# Fitting an antibody to a mixed surface on the copper chaperone PCu(A)C

The site considered here, on the copper chaperone PCu(A)C from *Thermus islandicus*, poses a problem of mixed chemistry. Its strands expose methionine, leucine and aromatic side chains close to charged groups and open backbone. A binder must cover the nonpolar surface without leaving polar groups buried and unpaired. All structures and outcomes below are computed predictions for the interface, not measurements.

Target sequence: MLLTLGALVWAHGNPSDHAHGPSEGALQAEGLWVRYLAGDTAALFGTLFNPGPAPVRILGLRSSVAVKVELHRTRLDPDTGVARMEPVEAYSLAPGARLELRPGGYHIMLMGLKRPLKPGEEVQVEVLLEGGKSLRLSAPVRPAP

Starting antibody Fv: VH: QVQLLESGAVLARPGTSVKISCKASGFTLDDYIMHWVKQRPGQGLEWIGGNFIFLLGAMYDPKFQGRVTITADTSTSTVFMELSSLRSEDTAVYYCARQDLTGFDYWGQGTLVTVSS VL: DIQMTQSPSSLSASVGDRVTITCKASQDIYNSLSWYQQKPEKAPKSLIYYGNKLEDGVPSRFSGSGSGTDYTLTISSLQPEDFATYYCLQSLSNTLTFGGGTKVEIK

Predicted complex (target, then binder):
């Protein structure tokens, strides 16, 4: 069958506290980390992955540590070749797709931090999904460079 | 020693563009957000935009988003601001500033741009 | 966006006076506020960051206070070098906003 290789690629063995929860198989995260940028702003990076057979649509984000949490992207302006940052209101991951959160690409902005973030502290981000579902991500703050 | 050194004063005609620079020394640009601030004669400070150097992109005040471009060249440790379609109300001093924590802790000396009508 | 209303726009004071300057935000800004001093034909100088933290080298007569939407800069005993224009800046979001400024003049 044409799909056998795809099934083998997305197998996961990472045990979570809620391996059988309704939203746990809809979106997964790998290699998450937070960098404190400057000002009252930090960014979350890593990989989001849809291992399931149906599309997953991200509608929003929130966190108790920040006033505003948004998915942003850096894009080249086709006229000038200059990189601009812009918010992304919604993002869909097709079955088996992944979203790389990287400097210069897509990233999750934590804006208006309510307190300084400490290196090694785990930051919780709730991902709001279509259909009223949500997923909680946990990402450690990396030390300052 | 941290220093921000801006390019020299500019005299420009309406409808043209200007690009000014801010050379940073004493720190690595990648670790900071670099801002541009406008001040018209006898007027207050107005935020134009900021370059999130580590994110390789910039954000702008909506009032400027169609006419201003903020870029950086980390190999020369320089931040740029280009303002197009110049008008008389663009006559101002333009400051670059470094953001550390919540404050703009270092500022350039300012660049006077004069748009003669 | 977040609007900042700074008052008064100007004031006259004598050396030794206590001076207060206020900034009001259109929404809670969670101490994401800084204060700047600017003298004529000079770049602004940072005084206070994170609502109430004094920058290195700034005299202790300067202090910041407040929370939520309401923030205050206080100069406890005005000195001759303090005659200047003062600005607040909110940095809660990635679109920053200065207050309108307060010119402190000699009486």
């Amino acid at each position: 069958m044409l799909l056998t290789l795809g099934a083998l690629v997305w197998a996961h063995g990472n045990p979570s506290d809620h391996a059988h929860g309704p939203s746990e198989g809809a979106l997964q995260a790998e290699g998450l980390w937070v960098r404190y940028l400057a000002g009252d702003t930090a960014a979350l990076f890593g990989t989001l992955f849809n291992p399931g057979p149906a599309p997953v649509r991200i509608l929003g984000l929130r966190s108790s540590v920040a006033v505003k949490v948004e998915l942003h992207r850096t894009r080249l302006d086709p006229d000038t070749g200059v990189a601009r940052m812009e918010p992304v209101e919604a993002y869909s991951l097709a079955p088996g797709a992944r979203l790389e959160l990287r400097p210069g690409g897509y990233h999750i902005m934590l804006m208006g931090l309510k307190r300084p973030l400490k290196p090694g502290e785990e930051v919780q981000v709730e991902v709001l999904l279509e259909g009223g579902k949500s997923l909680r991500l946990s990402a450690p703050v990396r030390p300052a460079p | 020693q941290v220093q921000l050194l801006e390019s020299g004063a500019v005299l420009a005609r309406p409808g043209t563009s200007v690009k000014i620079s801010c050379k940073a020394s004493g720190f690595t640009l990648d670790d900071y957000i670099m801002h541009w601030v406008k001040q018209r004669p006898g007027q207050g400070l107005e935020w134009i935009g900021g370059n999130f150097i580590f994110l390789l992109g910039a954000m702008y005040d909506p009032k400027f988003q169609g006419r201003v471009t903020i870029t950086a060249d980390t190999s020369t440790s320089t931040v740029f601001m280009e303002l197009s379609s110049l008008r008389s109300e663009d006559t101002a001093v333009y400051y670059c500033a470094r953001q550390d924590l919540t404050g703009f802790d270092y500022w350039g000396q300012g660049t006077l741009v004069t748009v003669s009508s | 966006d977040i609007q900042m209303t700074q008052s008064p726009s100007s004031l006259s004071a004598s050396v030794g006076d206590r001076v207060t300057i206020t900034c009001k935000a259109s929404q809670d800004i969670y101490n994401s506020l800084s204060w700047y001093q600017q003298k004529p034909e000079k770049a602004p100088k940072s005084l206070i960051y994170y609502g109430n933290k004094l920058e290195d080298g700034v005299p202790s007569r300067f202090s910041g206070s407040g929370s939520g939407t309401d923030y205050t800069l206080t100069i406890s005993s005005l000195q001759p070098e303090d005659f200047a224009t003062y600005y607040c800046l909110q940095s809660l979001s990635n679109t920053l906003t200065f207050g309108g400024g307060t010119k402190v003049e000699i009486k």

Residues are numbered sequentially along each chain, without an antibody numbering scheme.

Initially, heavy F54 and L55 in CDR-H2 rest in a largely nonpolar patch around target L37 and F45. Heavy D31 forms a salt bridge with target R35, CDR-H3 meets the target loop at G39 and D40, and light Y30 and L92 cover target V67.

## 1. Heavy F52W and M59K

It would seem that heavy F52W and M59K together leave predicted affinity far below the starting design's. Both original CDR-H2 residues touch target M85, with F52 also reaching M109 and M59 reaching H72. The variant cannot be placed reliably. A larger ring or a charge beside methionine could be responsible, but the two are not separated.

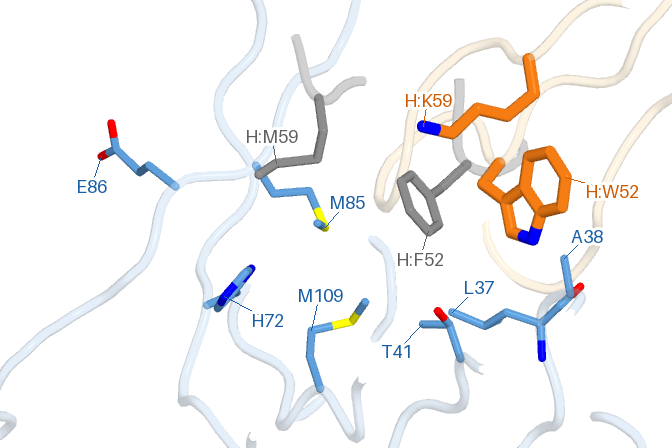
Heavy F52W and M59K near target H72, M85 and M109, with old side chains gray, new ones orange and target residues blue. In every panel, a dashed line is a polar contact in that particular model; the discussion ignores those that don't recur across predictions.

## 2. Heavy T102M

With heavy T102M in place, the target is predicted to be engaged about as well as by the starting design. The CDR-H3 threonine lies against target D40, whereas methionine finds no lasting partner. Heavy D100 gains a backbone hydrogen bond with target G39, perhaps offsetting the loss. The edit is not kept.

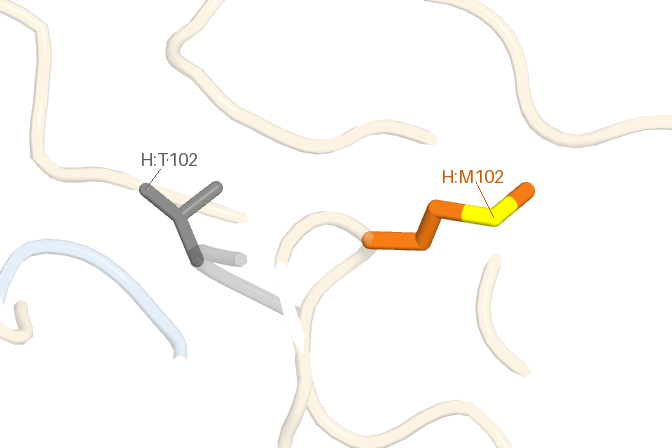
Heavy T102M, with the old binder laid onto the new pose and no target residue close enough to draw.

## 3. Heavy F52Y

The predicted affinity conferred by heavy F52Y exceeds that of the starting design. Tyrosine lies against target M85 and M109 just as phenylalanine does, preserving a favorable pairing of aromatic ring and methionine. Its hydroxyl shows no new bond, so the contacts do not explain the gain. This becomes the best design so far.

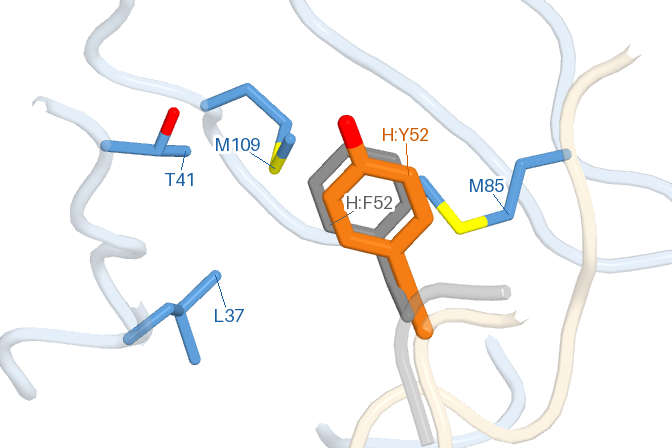
Heavy F52Y with target L37, T41, M85 and M109.

## 4. Heavy L56S and A58L

Heavy L56S and A58L appear to leave predicted affinity about where it was. In CDR-H2, serine gives up leucine's contact with target G104 and only grazes T74. L58 rests against target A83 and keeps the backbone bond to M85, but not that to A83. Heavy Y52 gains a hydrogen bond to target T41, while heavy L55 loses its hold on target T74 and M85. These exchanges may cancel, and neither edit is kept.

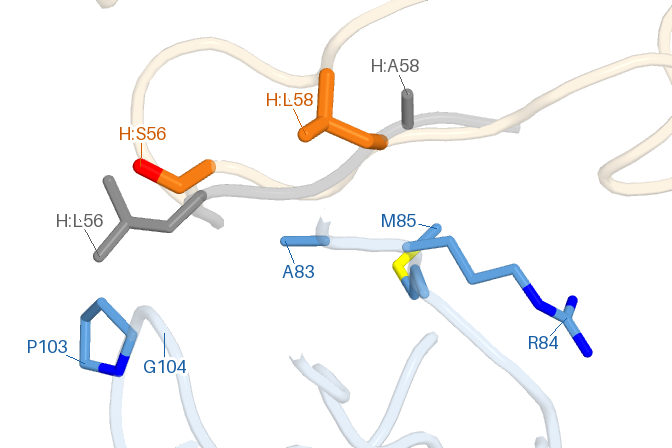
Heavy L56S and A58L with target A83, R84, M85, P103 and G104.

## 5. Heavy G57K and light S91V

With heavy G57K and light S91V, the target is predicted to be engaged far worse than by the best design so far. Heavy G57 skims target T74, A83 and M85, and light S91 in CDR-L3 skims target D40. No dependable binding arrangement emerges. Lysine may not fit the glycine's space, although valine could also contribute.

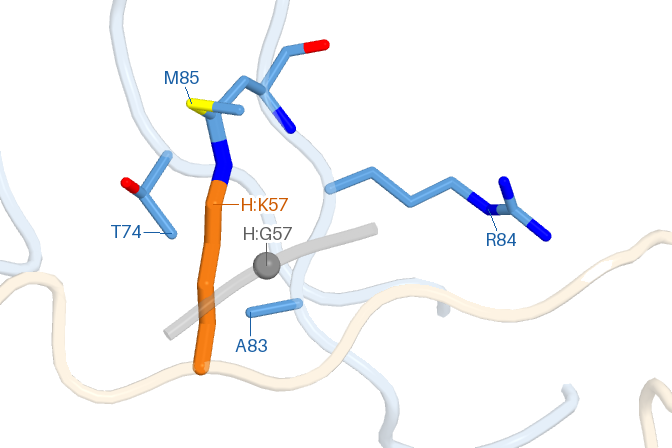
Heavy G57K with target T74, A83, R84 and M85.

## 6. Light S91T

The modelled affinity conferred by light S91T roughly equals that of the best design so far. Threonine turns a glancing contact with target D40 into a hydrogen bond. Heavy Q99 also bonds to D40, and heavy D31 and Y32 engage target A38. However, heavy I33, F54 and L55 lose contact with target A38, P103 and L37, respectively. The polar gains may be paid for in packing, and serine stays.

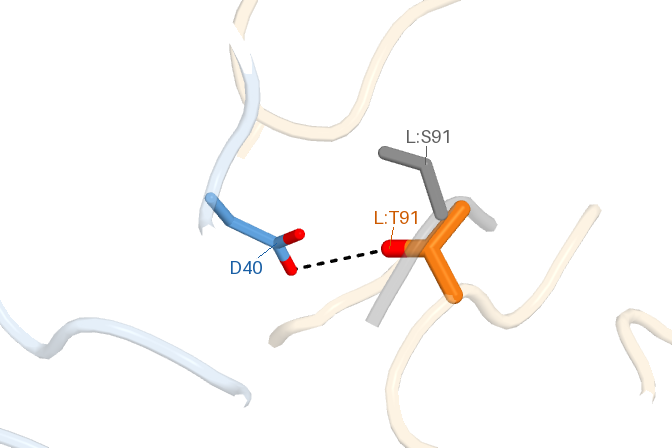
Light S91T with target D40.

## 7. Heavy D31G and L55P

It would seem that heavy D31G and L55P leave predicted affinity far lower. Glycine removes the CDR-H1 carboxylate that pairs with target R35. Proline replaces a leucine that touches target L37, F45, M85, H107 and M109 and bonds through its backbone to T74 and G104. Proline has less reach and no amide hydrogen to donate. The complex cannot be modelled with confidence, and either edit could be the cause.

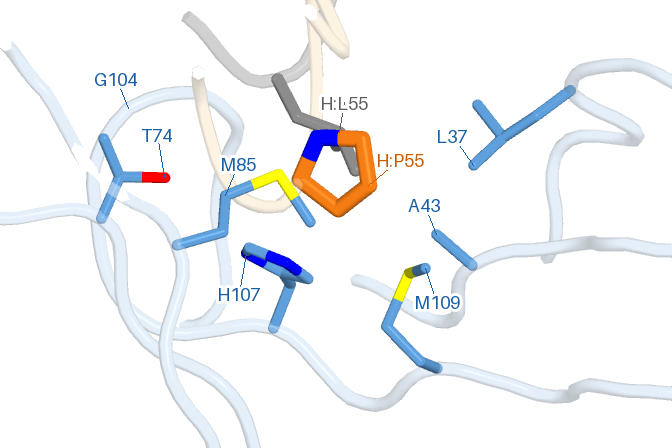
Heavy L55P, with the variant laid onto the earlier design's pose, near target L37, T74, M85, G104, H107 and M109.

## 8. Heavy L55Y and light S32H

With heavy L55Y and light S32H in place, predicted engagement is far worse than for the best design so far. Tyrosine puts a rigid ring in leucine's nonpolar site, while histidine replaces the CDR-L1 hydroxyl that bonds to target D40. No trustworthy placement is found, and this pair alone cannot assign the cause.

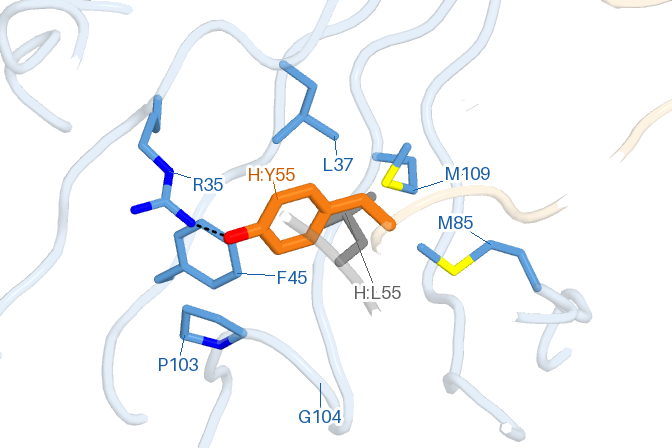
Heavy L55Y with target L37, F45, M85, G104 and M109.

## 9. Heavy L55Y

The predicted affinity conferred by heavy L55Y alone falls far short of the best design so far. The binder again has no reliable placement, so tyrosine suffices to unsettle the interface. The space bounded by target L37, F45, M85 and H107 probably suits leucine's branched shape better than a longer, hydroxyl-tipped ring. Leucine stays.

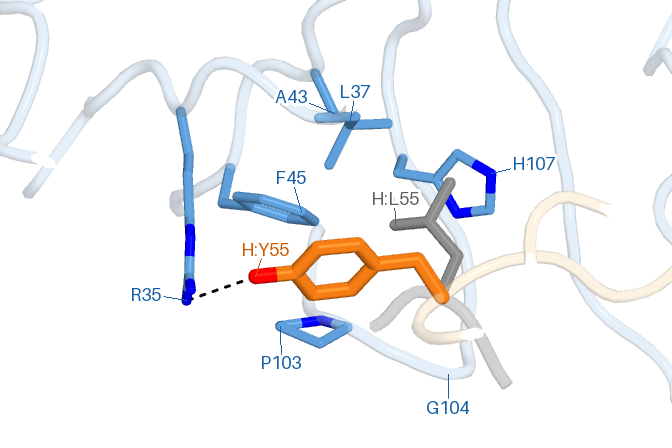
Heavy L55Y with target L37, A43, F45, G104 and H107.

## 10. Heavy L56R

Heavy L56R appears to raise predicted affinity. Arginine touches target G104, as leucine does, and forms no salt bridge, so the contacts leave the gain unexplained. A charged tip may suit this position if it is partly exposed to water. The edit joins heavy F52Y in the best design so far.

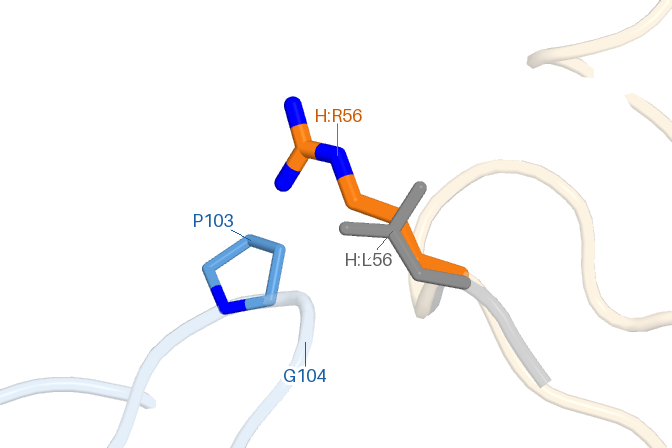
Heavy L56R with target P103 and G104.

## 11. Heavy G57A

With heavy G57A in place, the target is predicted to be engaged worse than by the best design so far. Alanine presses against target A83, R84 and M85, where glycine makes only faint contact, but heavy R56 loses target G104. Even a methyl group may displace the loop or restrict its backbone, consistent with the earlier lysine variant. Glycine stays.

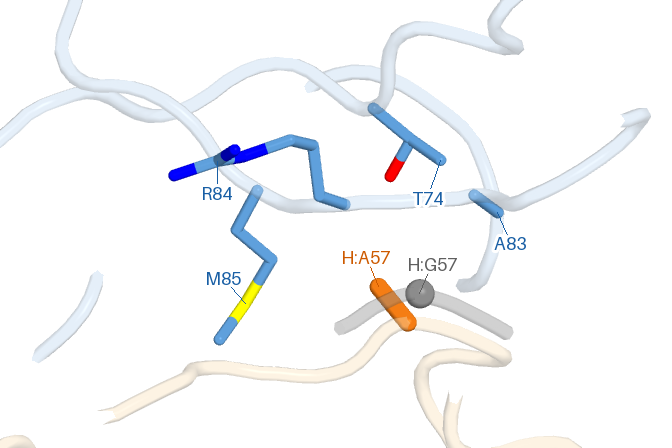
Heavy G57A with target T74, A83, R84 and M85.

## 12. Heavy D31I

The expected affinity conferred by heavy D31I trails that of the best design so far. The salt bridge with target R35 disappears. Isoleucine instead touches target P145 and forms a backbone hydrogen bond with A38, which heavy Y32 now also contacts. These additions apparently cannot replace the charge pair, and aspartate stays.

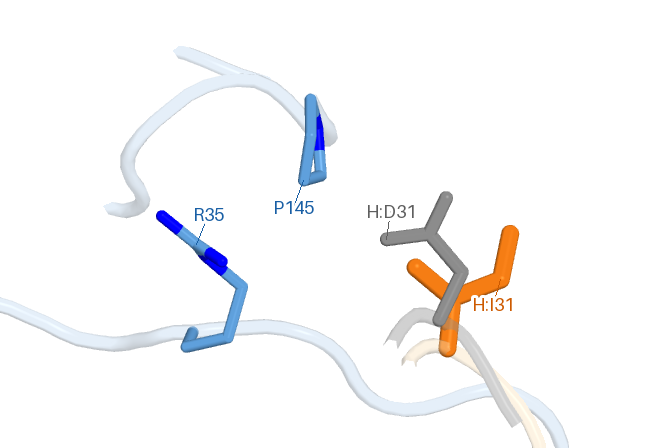
Heavy D31I with target R35 and P145.

## 13. Heavy Q99Y and light T95I

It would seem that heavy Q99Y and light T95I together leave predicted affinity higher. In CDR-H3, glutamine touches target G39, whereas tyrosine lies against A38 and D40 and hydrogen-bonds to D40. Heavy Y32 gains a backbone bond with target L37, and heavy D100 bonds to the backbone of target G39 and D40. Meanwhile, heavy R56 loses target G104, and light S32 and Y50 release target D40.

Light position 95, in CDR-L3, has no persistent target contact before or after. Tyrosine is therefore the likelier contributor, but it is not tested alone. Both edits enter the best design so far.

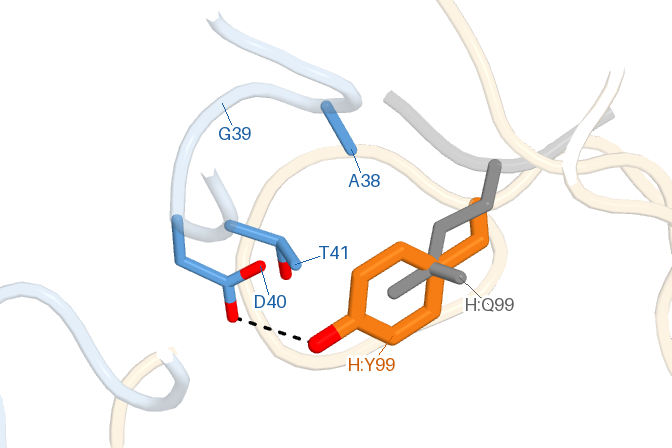
Heavy Q99Y with target A38, G39, D40 and T41.

## 14. Heavy T102S and light S91T

With heavy T102S and light S91T, predicted engagement is about as good as for the best design so far. Heavy position 102 bonds to target D40 through its backbone, which serine preserves. Light position 91 now has no lasting target contact as either residue. Heavy I33 gains contact with target T41 without evident benefit, and neither edit is kept.

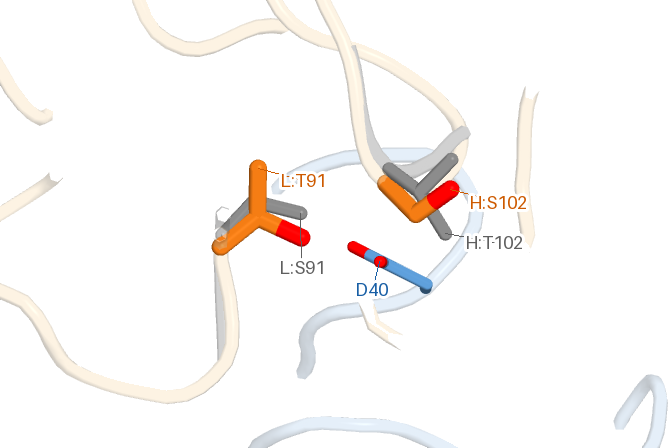
Heavy T102S and light S91T with target D40.

## 15. Light S32R

The predicted affinity conferred by light S32R trails that of the best design so far. Serine here has no stable target partner, whereas arginine forms a salt bridge with target D40 and bonds to the backbone of G112 and L113. Heavy L55 and R56 also regain target M109 and G104, respectively. Yet heavy Y99 loses its hydrogen bond to target D40, and heavy D30 and Y32 lose backbone bonds to target R35 and L37. Arginine may compete for D40 and shift the heavy chain. Serine stays.

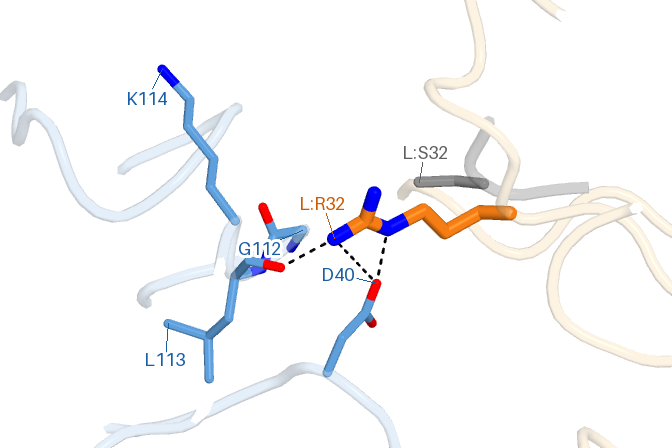
Light S32R with target D40, G112, L113 and K114.

## What the target asks of a binder

The best design overall is design 13, carrying heavy F52Y, L56R and Q99Y and light T95I. Its interface is confidently modelled, and its predicted binding is far better than the starting design's.

Final sequence: VH: QVQLLESGAVLARPGTSVKISCKASGFTLDDYIMHWVKQRPGQGLEWIGGNYIFLRGAMYDPKFQGRVTITADTSTSTVFMELSSLRSEDTAVYYCARYDLTGFDYWGQGTLVTVSS VL: DIQMTQSPSSLSASVGDRVTITCKASQDIYNSLSWYQQKPEKAPKSLIYYGNKLEDGVPSRFSGSGSGTDYTLTISSLQPEDFATYYCLQSLSNILTFGGGTKVEIK

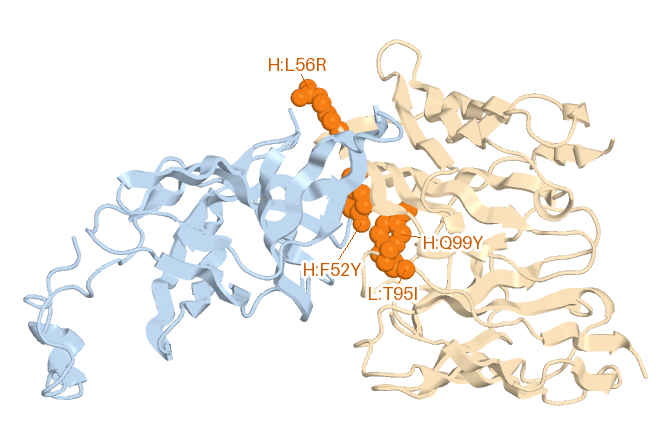
The final complex, with the target pale blue, the binder pale orange and side chains that differ from the start as orange spheres.

The predictions favor a nonpolar core in CDR-H2. Heavy F54 covers target W33, R35, L37, F45 and P103, leucine at heavy 55 fits beside it, and tyrosine at heavy 52 meets target M85 and M109. Glycine is preferred at heavy 57, next to the backbone pairing of heavy A58 with target A83 and M85. Arginine is favored over leucine at heavy 56, for reasons that remain unclear.

Around this core, the predictions favor an acidic side chain at heavy 31 for target R35, and tyrosine at heavy 99, tested only with light I95, for target A38 and D40. CDR-H3 backbone bonds hold the target loop at G39 and D40, while light Y30 and L92 cover target V67.

The models argue against tyrosine at heavy 55, a side chain at heavy 57, loss of the charge at heavy 31 and arginine at light 32. Proline at heavy 55, tryptophan at heavy 52 and lysine at heavy 59 are suspect, though tested only in pairs. At this site, a new contact is best judged together with the contacts it displaces.